# Designing a nanobody against a molybdopterin synthase sulfur carrier subunit

How can a binder cover an oily patch while also accommodating the charges around it? This is the problem posed by the molybdopterin synthase sulfur carrier subunit from Natranaerobiales. The site combines the target's hydrophobic F15, L56, L58, F79 and I82 with its basic R13, R63 and R75, the polar H55, and backbone groups available for hydrogen bonding.

Target sequence, possibly one domain of the protein: MRRVVKVAKVEIRCFATLRDLLPFEAKNGVYKYETRKTTIEGIVEELSLPKDKLHLILKNGVRVELNEPIKDGDRIGLFPPIGGG

Starting nanobody (VHH): QVQLQESGGGLVQPGGSLRLSCAASGSTFSDYIMGWYRQAPGKQREQVATIFTDGGPEYADSVKGRFTISRDNAKNTVYLQMNSLKPEDTAVYYCNAIDTMGEEGPSESWGQGTQVTVSS

A model of the two together, with the target as the first chain:
């Protein structure tokens, strides 16, 4: 029997210029998908999002770092530099 | 969309102080990134200060050490304390809110602005 790798259903929420970098299936800057990645950094790499443009990272409304673990149901907010670019 | 109402602007002499307030209506204020921006005549709107959901502030270099942003989540209000005001601080000051948890994705709202004039 093949070992089942746990997947997490997550919501990636991007603001401003980061919205345009999500897959075409995203709606209003929100991309819902299943991933086997276990950290926000893993998700960012999987989605080819630019790490150097992530000024603020939120997990369920709480400020976190790229190495933050994720679980099923998490809502991840990604924000570029705000107020000036 | 959240509605924002600024107050506290006015005319002040150089070296003086003003405190701006911005009251937010509607949704859960603790999920907002709040900010103050300003626009002088003939110039682009520029960031003055931002306060994140965890209370961490950021400032434009031109106001560091003189301005302080703060928030009171119980009153749904963000403040900008402006000390040691200079004529260069003359502008319309706008409150900004980013709702980080909105159901239709992150969204931004602006207030109507309040005039600050620093002149002798």
């Amino acid at each position: 029997m093949r070992r089942v790798v746990k997947v997490a259903k997550v919501e990636i929420r991007c603001f401003a210029t980061l919205r345009d970098l999500l897959p075409f299936e995203a709606k209003n800057g929100v991309y819902k998908y299943e991933t086997r990645k276990t950290t926000i950094e893993g998700i960012v790499e999987e989605l080819s999002l630019p790490k150097d443009k992530l000024h603020l990272i939120l997990k369920n409304g709480v400020r976190v770092e790229l190495n933050e673990p994720i679980k099923d149901g998490d809502r991840i907010g990604l924000f570029p530099p705000i107020g000036g670019g | 969309q959240v509605q924002l109402q600024e107050s506290g602007g006015g005319l002040v002499q150089p070296g003086g102080s003003l405190r701006l307030s911005c009251a937010a209506s509607g949704s859960t204020f603790s999920d907002y990134i709040m900010g103050w921006y300003r626009q002088a005549p003939g110039k682009q709107r520029e960031q003055v200060a931002t306060i994140f959901t965890d209370g961490g502030p950021e400032y434009a270099d031109s106001v560091k050490g003189r301005f302080t942003i703060s928030r009171d989540n119980a009153k749904n209000t963000v403040y900008l304390q402006m000390n040691s005001l200079k004529p260069e601080d003359t502008a319309v000051y706008y409150c900004n809110a980013i709702d980080t948890m909105g159901e239709e994705g992150p969204s931004e709202s602006w207030g109507q602005g309040t005039q600050v004039t620093v002149s002798s």

Residues are numbered sequentially along each chain, without an antibody numbering scheme. All structures and outcomes here are computed, and none has experimental confirmation. Each candidate adds one nanobody mutation to the baseline, the best design so far, and replaces that baseline only if it does better.

## 1. E104→G

Does the E104→G candidate retain less predicted affinity than the baseline?

No, it retains about the same. In CDR3, the binder's E104 only grazes the target's N28 and V30, as does glycine. The glutamate side chain appears to contribute little, and the baseline keeps it.

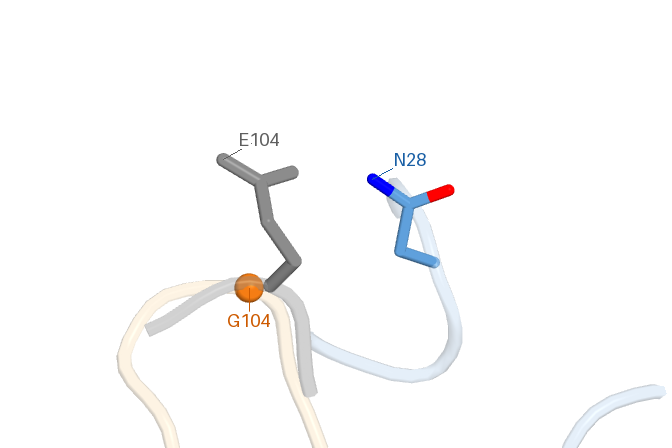
E104→G near the target's N28, with the old side chain in gray, the new in orange and target residues in blue. The close-ups each come from a single predicted structure, whose polar contacts are dashed; the discussion ignores those that don't recur across predictions.

## 2. T100→S

Which way does predicted affinity move with T100→S?

Downward. The binder's T100, in CDR3, rests against the target's L58 and F79, whereas the serine candidate cannot be placed reliably. Serine keeps the hydroxyl but lacks the methyl group, which probably supplies useful hydrophobic contact.

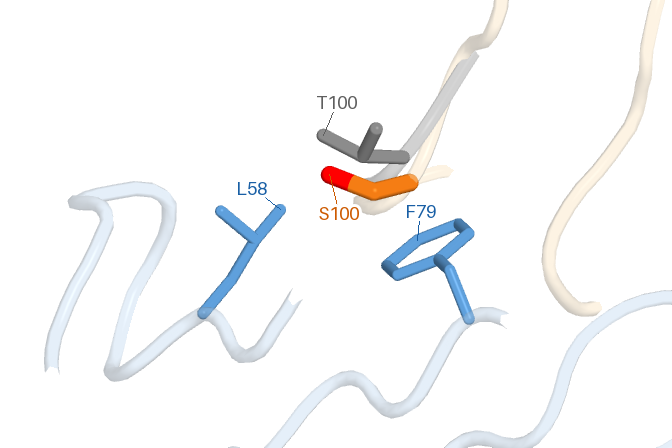
T100→S with the target's L58 and F79.

## 3. S107→V

Is S107→V predicted to help binding, hinder it, or neither?

To hinder it. Both residues at this CDR3 position merely brush the target's F15. Elsewhere, the binder's F52 loses contact with the target's H55, and its M101 with the target's N60. Branched valine may shift the loop and the overall fit.

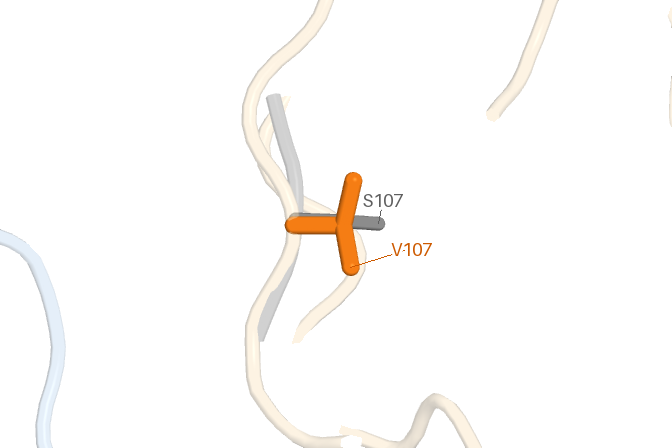
S107→V, with no target residue close enough to draw.

## 4. E103→W

Should we expect E103→W to leave binding intact or change it?

Expect a change for the worse. The binder's E103, in CDR3, has only marginal contact with the target's R13, and tryptophan leaves the binding arrangement uncertain. So little initial contact does not explain the loss.

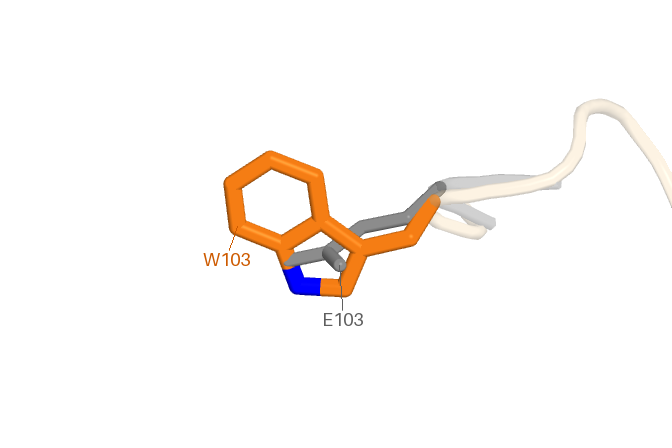
E103→W laid onto the baseline's pose, with no target residue close enough to draw.

## 5. P106→W

Is the P106→W candidate expected to keep, gain or lose binding?

It is likely to lose a great deal. The binder's P106 nestles against the target's R13, F15 and F79, but with tryptophan no dependable complex emerges. Proline is compact and stiffens CDR3, so the mutation may both crowd the site and loosen the loop.

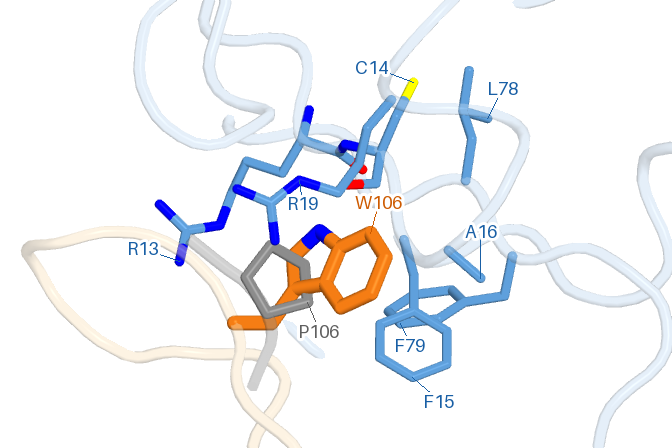
P106→W laid onto the baseline's pose, among target residues including R13, F15 and F79.

## 6. T53→W

Does T53→W leave the nanobody with less predicted affinity?

Yes, far less. The binder's T53, in CDR2, lightly touches the target's L58 and G61, and the tryptophan candidate has no clear placement. Light contact need not mean spare room: the large indole ring may simply not fit.

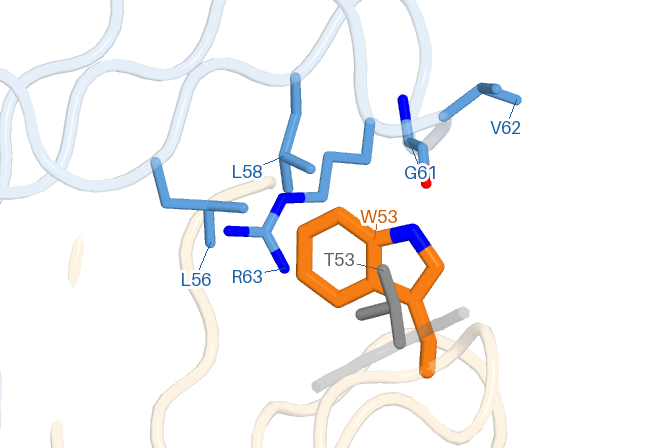
T53→W laid onto the baseline's pose, near the target's L56, L58, G61 and R63.

## 7. D54→Y

In which direction does D54→Y send predicted affinity?

Sharply downward. The binder's D54, also in CDR2, is just within reach of the target's R63. With tyrosine, the model finds no convincing arrangement. A small acid plausibly suits the neighboring arginine better than a bulky neutral ring, though charge and size change together here.

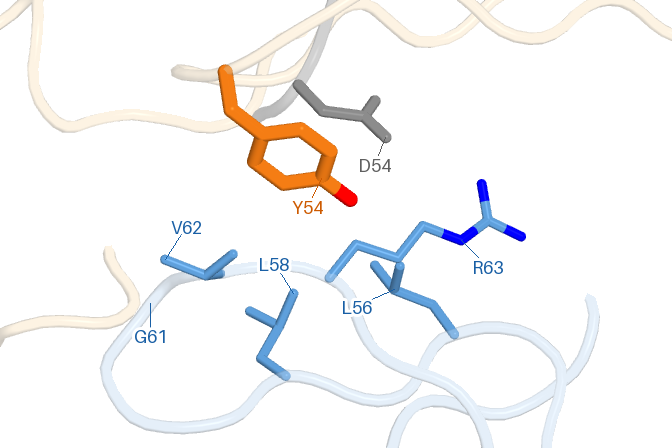
D54→Y near the target's L56, L58, G61 and R63.

## 8. E58→S

What is the predicted verdict on E58→S: help, hindrance or neither?

A help, and this candidate becomes the baseline. The binder's E58, in CDR2, lies against the target's H55 and hydrogen-bonds to it, while serine makes no persistent target contact. The contacts alone do not explain the gain. Perhaps immobilizing glutamate and stripping away its water costs more than the bond repays.

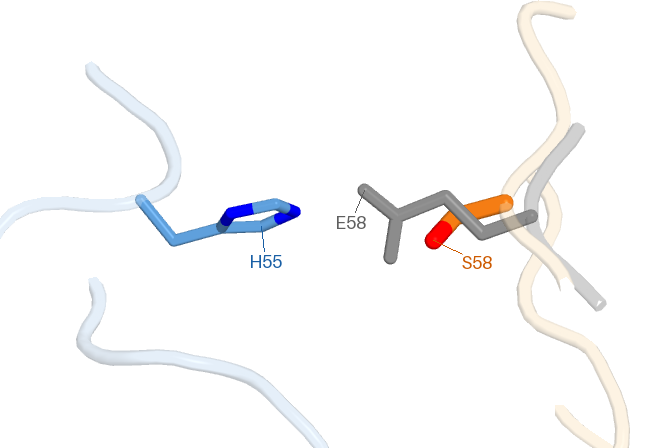
E58→S beside the target's H55.

## 9. F52→Y

Is F52→Y expected to alter binding?

Yes, for the better, so it joins E58→S in the baseline. The binder's F52, in CDR2, leans on the target's H55 and L56. Tyrosine preserves both contacts, reaches the target's I82 and hydrogen-bonds to its backbone. The binder's T50 also gains a bond to that backbone. The added hydroxyl seems to secure a ring that already fits.

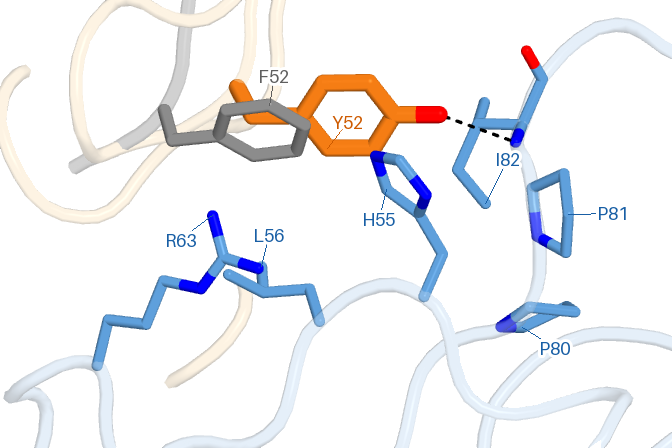
F52→Y among target residues including H55, L56 and I82.

## 10. M101→E

Should the M101→E candidate keep, gain or lose predicted binding?

It should gain, and the mutation is carried forward. In the current baseline, the binder's M101 in CDR3 touches the target's G61. Glutamate instead forms a salt bridge with the target's R75. Pairing opposite charges appears more valuable here than methionine's modest nonpolar contact.

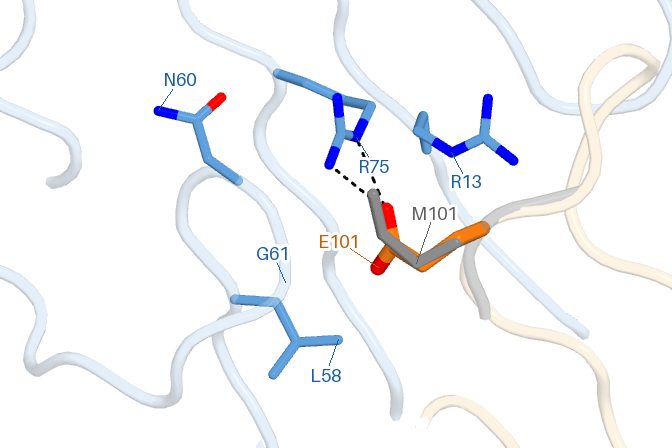
M101→E among target residues including G61 and R75.

## 11. I33→E

Is predicted affinity lower with I33→E than in the baseline?

Yes, much lower. The binder's I33, in CDR1, fits against the target's L56, F79 and I82, whereas the glutamate candidate cannot be positioned with confidence. These hydrophobic neighbors offer no countercharge, so burying a carboxylate among them is probably costly.

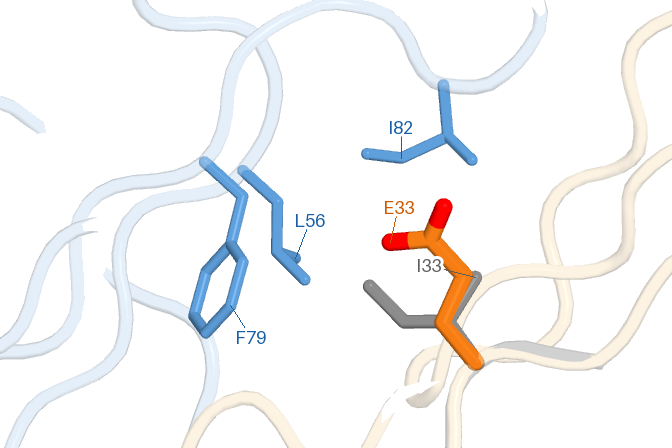
I33→E laid onto the baseline's pose, with the target's L56, F79 and I82.

## 12. I98→F

Where does predicted affinity go with I98→F?

Steeply down. The binder's I98, in CDR3, contacts the target's F15 and I82, and phenylalanine adds F79. However, the binder's I33 loses the target's L56 and F79, and its T50 no longer packs against the target's I82. The ring may wedge neighboring parts of the interface apart.

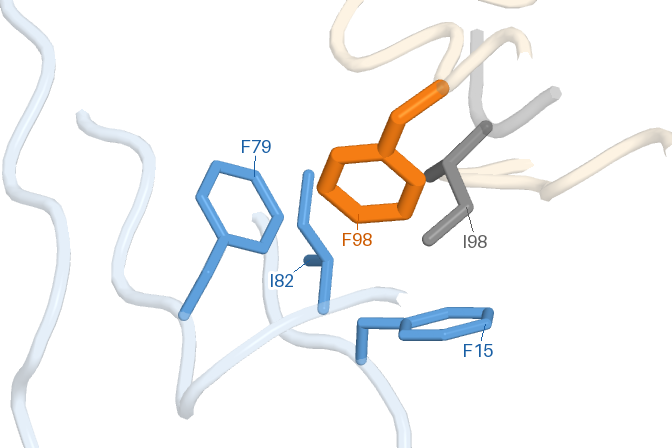
I98→F with the target's F15, F79 and I82.

## 13. I98→L

Does the prediction make I98→L a help, a hindrance or neither?

A hindrance. Leucine retains isoleucine's contacts with the target's F15 and I82 and also reaches F79, so no lost contact accounts for the result. Since the two residues are isomers, shape is the likely issue. Together with phenylalanine, this suggests a preference for isoleucine's branching next to the backbone.

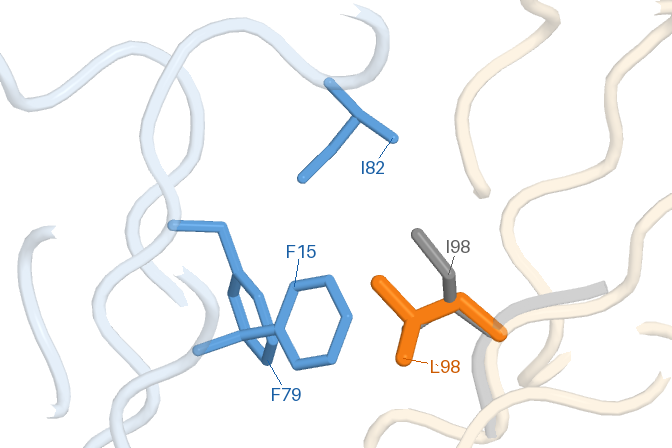
I98→L with the target's F15, F79 and I82.

## 14. E101→Q

Would we expect binding to survive E101→Q unchanged?

No, it is predicted to weaken. The binder's salt bridge to the target's R75 becomes a hydrogen bond, and its framework Y37 loses contact with the target's G83. Glutamine is nearly the same shape as glutamate but, like methionine, uncharged. Both comparisons point to the value of negative charge.

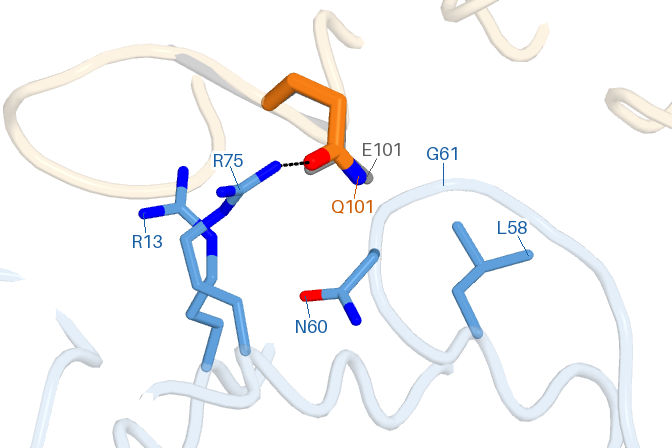
E101→Q among target residues including R13 and R75.

## 15. Y52→E

Is binding predicted to hold, grow or fall with Y52→E?

To fall a long way. The binder's Y52 covers the target's H55, L56 and I82 and bonds to the I82 backbone; glutamate yields no trustworthy complex. Both phenylalanine and tyrosine support this interface, suggesting that a polar tip is useful only with the ring's packing behind it.

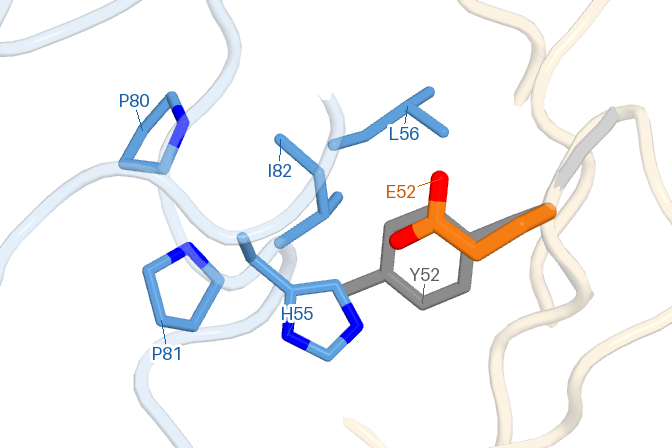
Y52→E laid onto the baseline's pose, among target residues including H55, L56 and I82.

## 16. T100→R

Does the T100→R candidate keep less predicted affinity than the baseline?

Yes, far less. The binder's T100 sits on the target's L58 and F79 and now has a backbone hydrogen bond with R13. Arginine leaves the docking unresolved, plausibly because it is long and positive at a hydrophobic spot near target arginines. With serine also unfavorable, this position seems to need a compact, partly nonpolar residue.

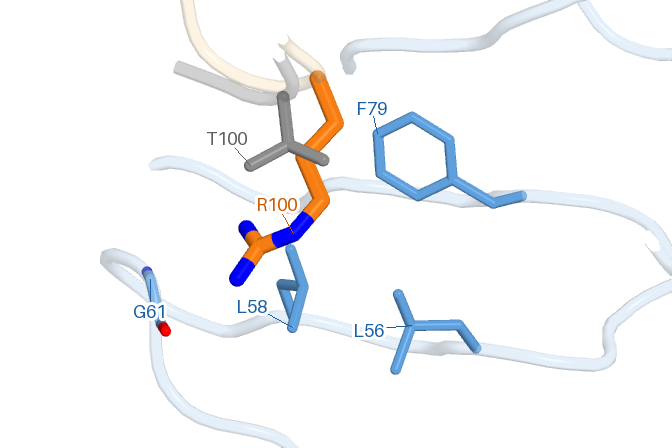
T100→R laid onto the baseline's pose, near the target's L56, L58, G61 and F79.

## 17. T53→S

Which way does T53→S shift predicted affinity?

Downward. Threonine and serine both skim the target's L56 and L58, so the contacts offer little explanation. Threonine's branching may help shape CDR2, a role that neither serine nor tryptophan would reproduce.

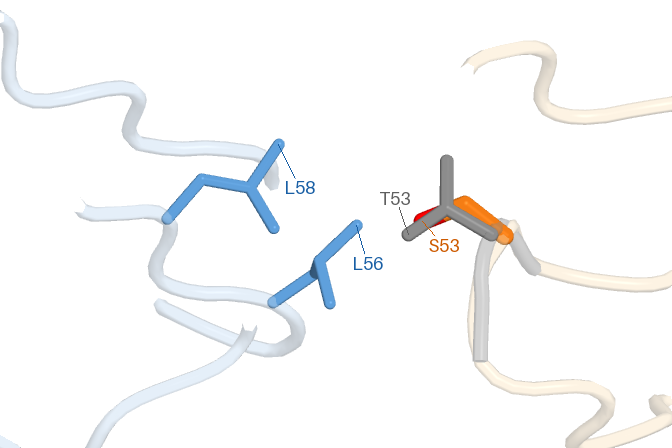
T53→S with the target's L56 and L58.

## What this target wants

The best design is candidate 10, carrying E58→S + F52→Y + M101→E. Its modelled interface is confident, and it is predicted to bind far better than the starting nanobody.

Final sequence: QVQLQESGGGLVQPGGSLRLSCAASGSTFSDYIMGWYRQAPGKQREQVATIYTDGGPSYADSVKGRFTISRDNAKNTVYLQMNSLKPEDTAVYYCNAIDTEGEEGPSESWGQGTQVTVSS

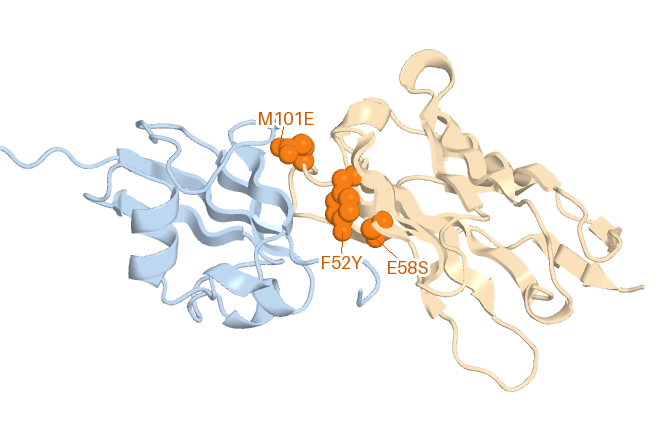
The final complex, with the target pale blue, the binder pale orange and the side chains that differ from the start as orange spheres.

The predictions favor closely fitted side chains over the target's hydrophobic patch: isoleucine at binder positions 33 and 98, threonine at 100 and proline at 106. At 52 they favor tyrosine, which both packs and joins the binder's T50 in hydrogen bonding to the target's I82 backbone.

Around that patch, they favor acids facing arginines. The binder's E101 pairs with the target's R75, and in the final model its D54 pairs with R63. Serine is preferred to glutamate at binder position 58, and the original T53, E103 and S107 to the replacements tried. Further modelled contacts go untested, including the binder's Y37 and Q47 with the target's G83, G102 with R13, and E108 with F15.

The predictions argue against charges at binder positions 33, 52 and 100, bulky rings at 53, 54, 98, 103 and 106, and removing the charge at 101. Even trimming a methyl group at 53 or 100, or moving a branch at 98, lowers predicted affinity, so the favored design matches this surface in shape as well as in chemistry.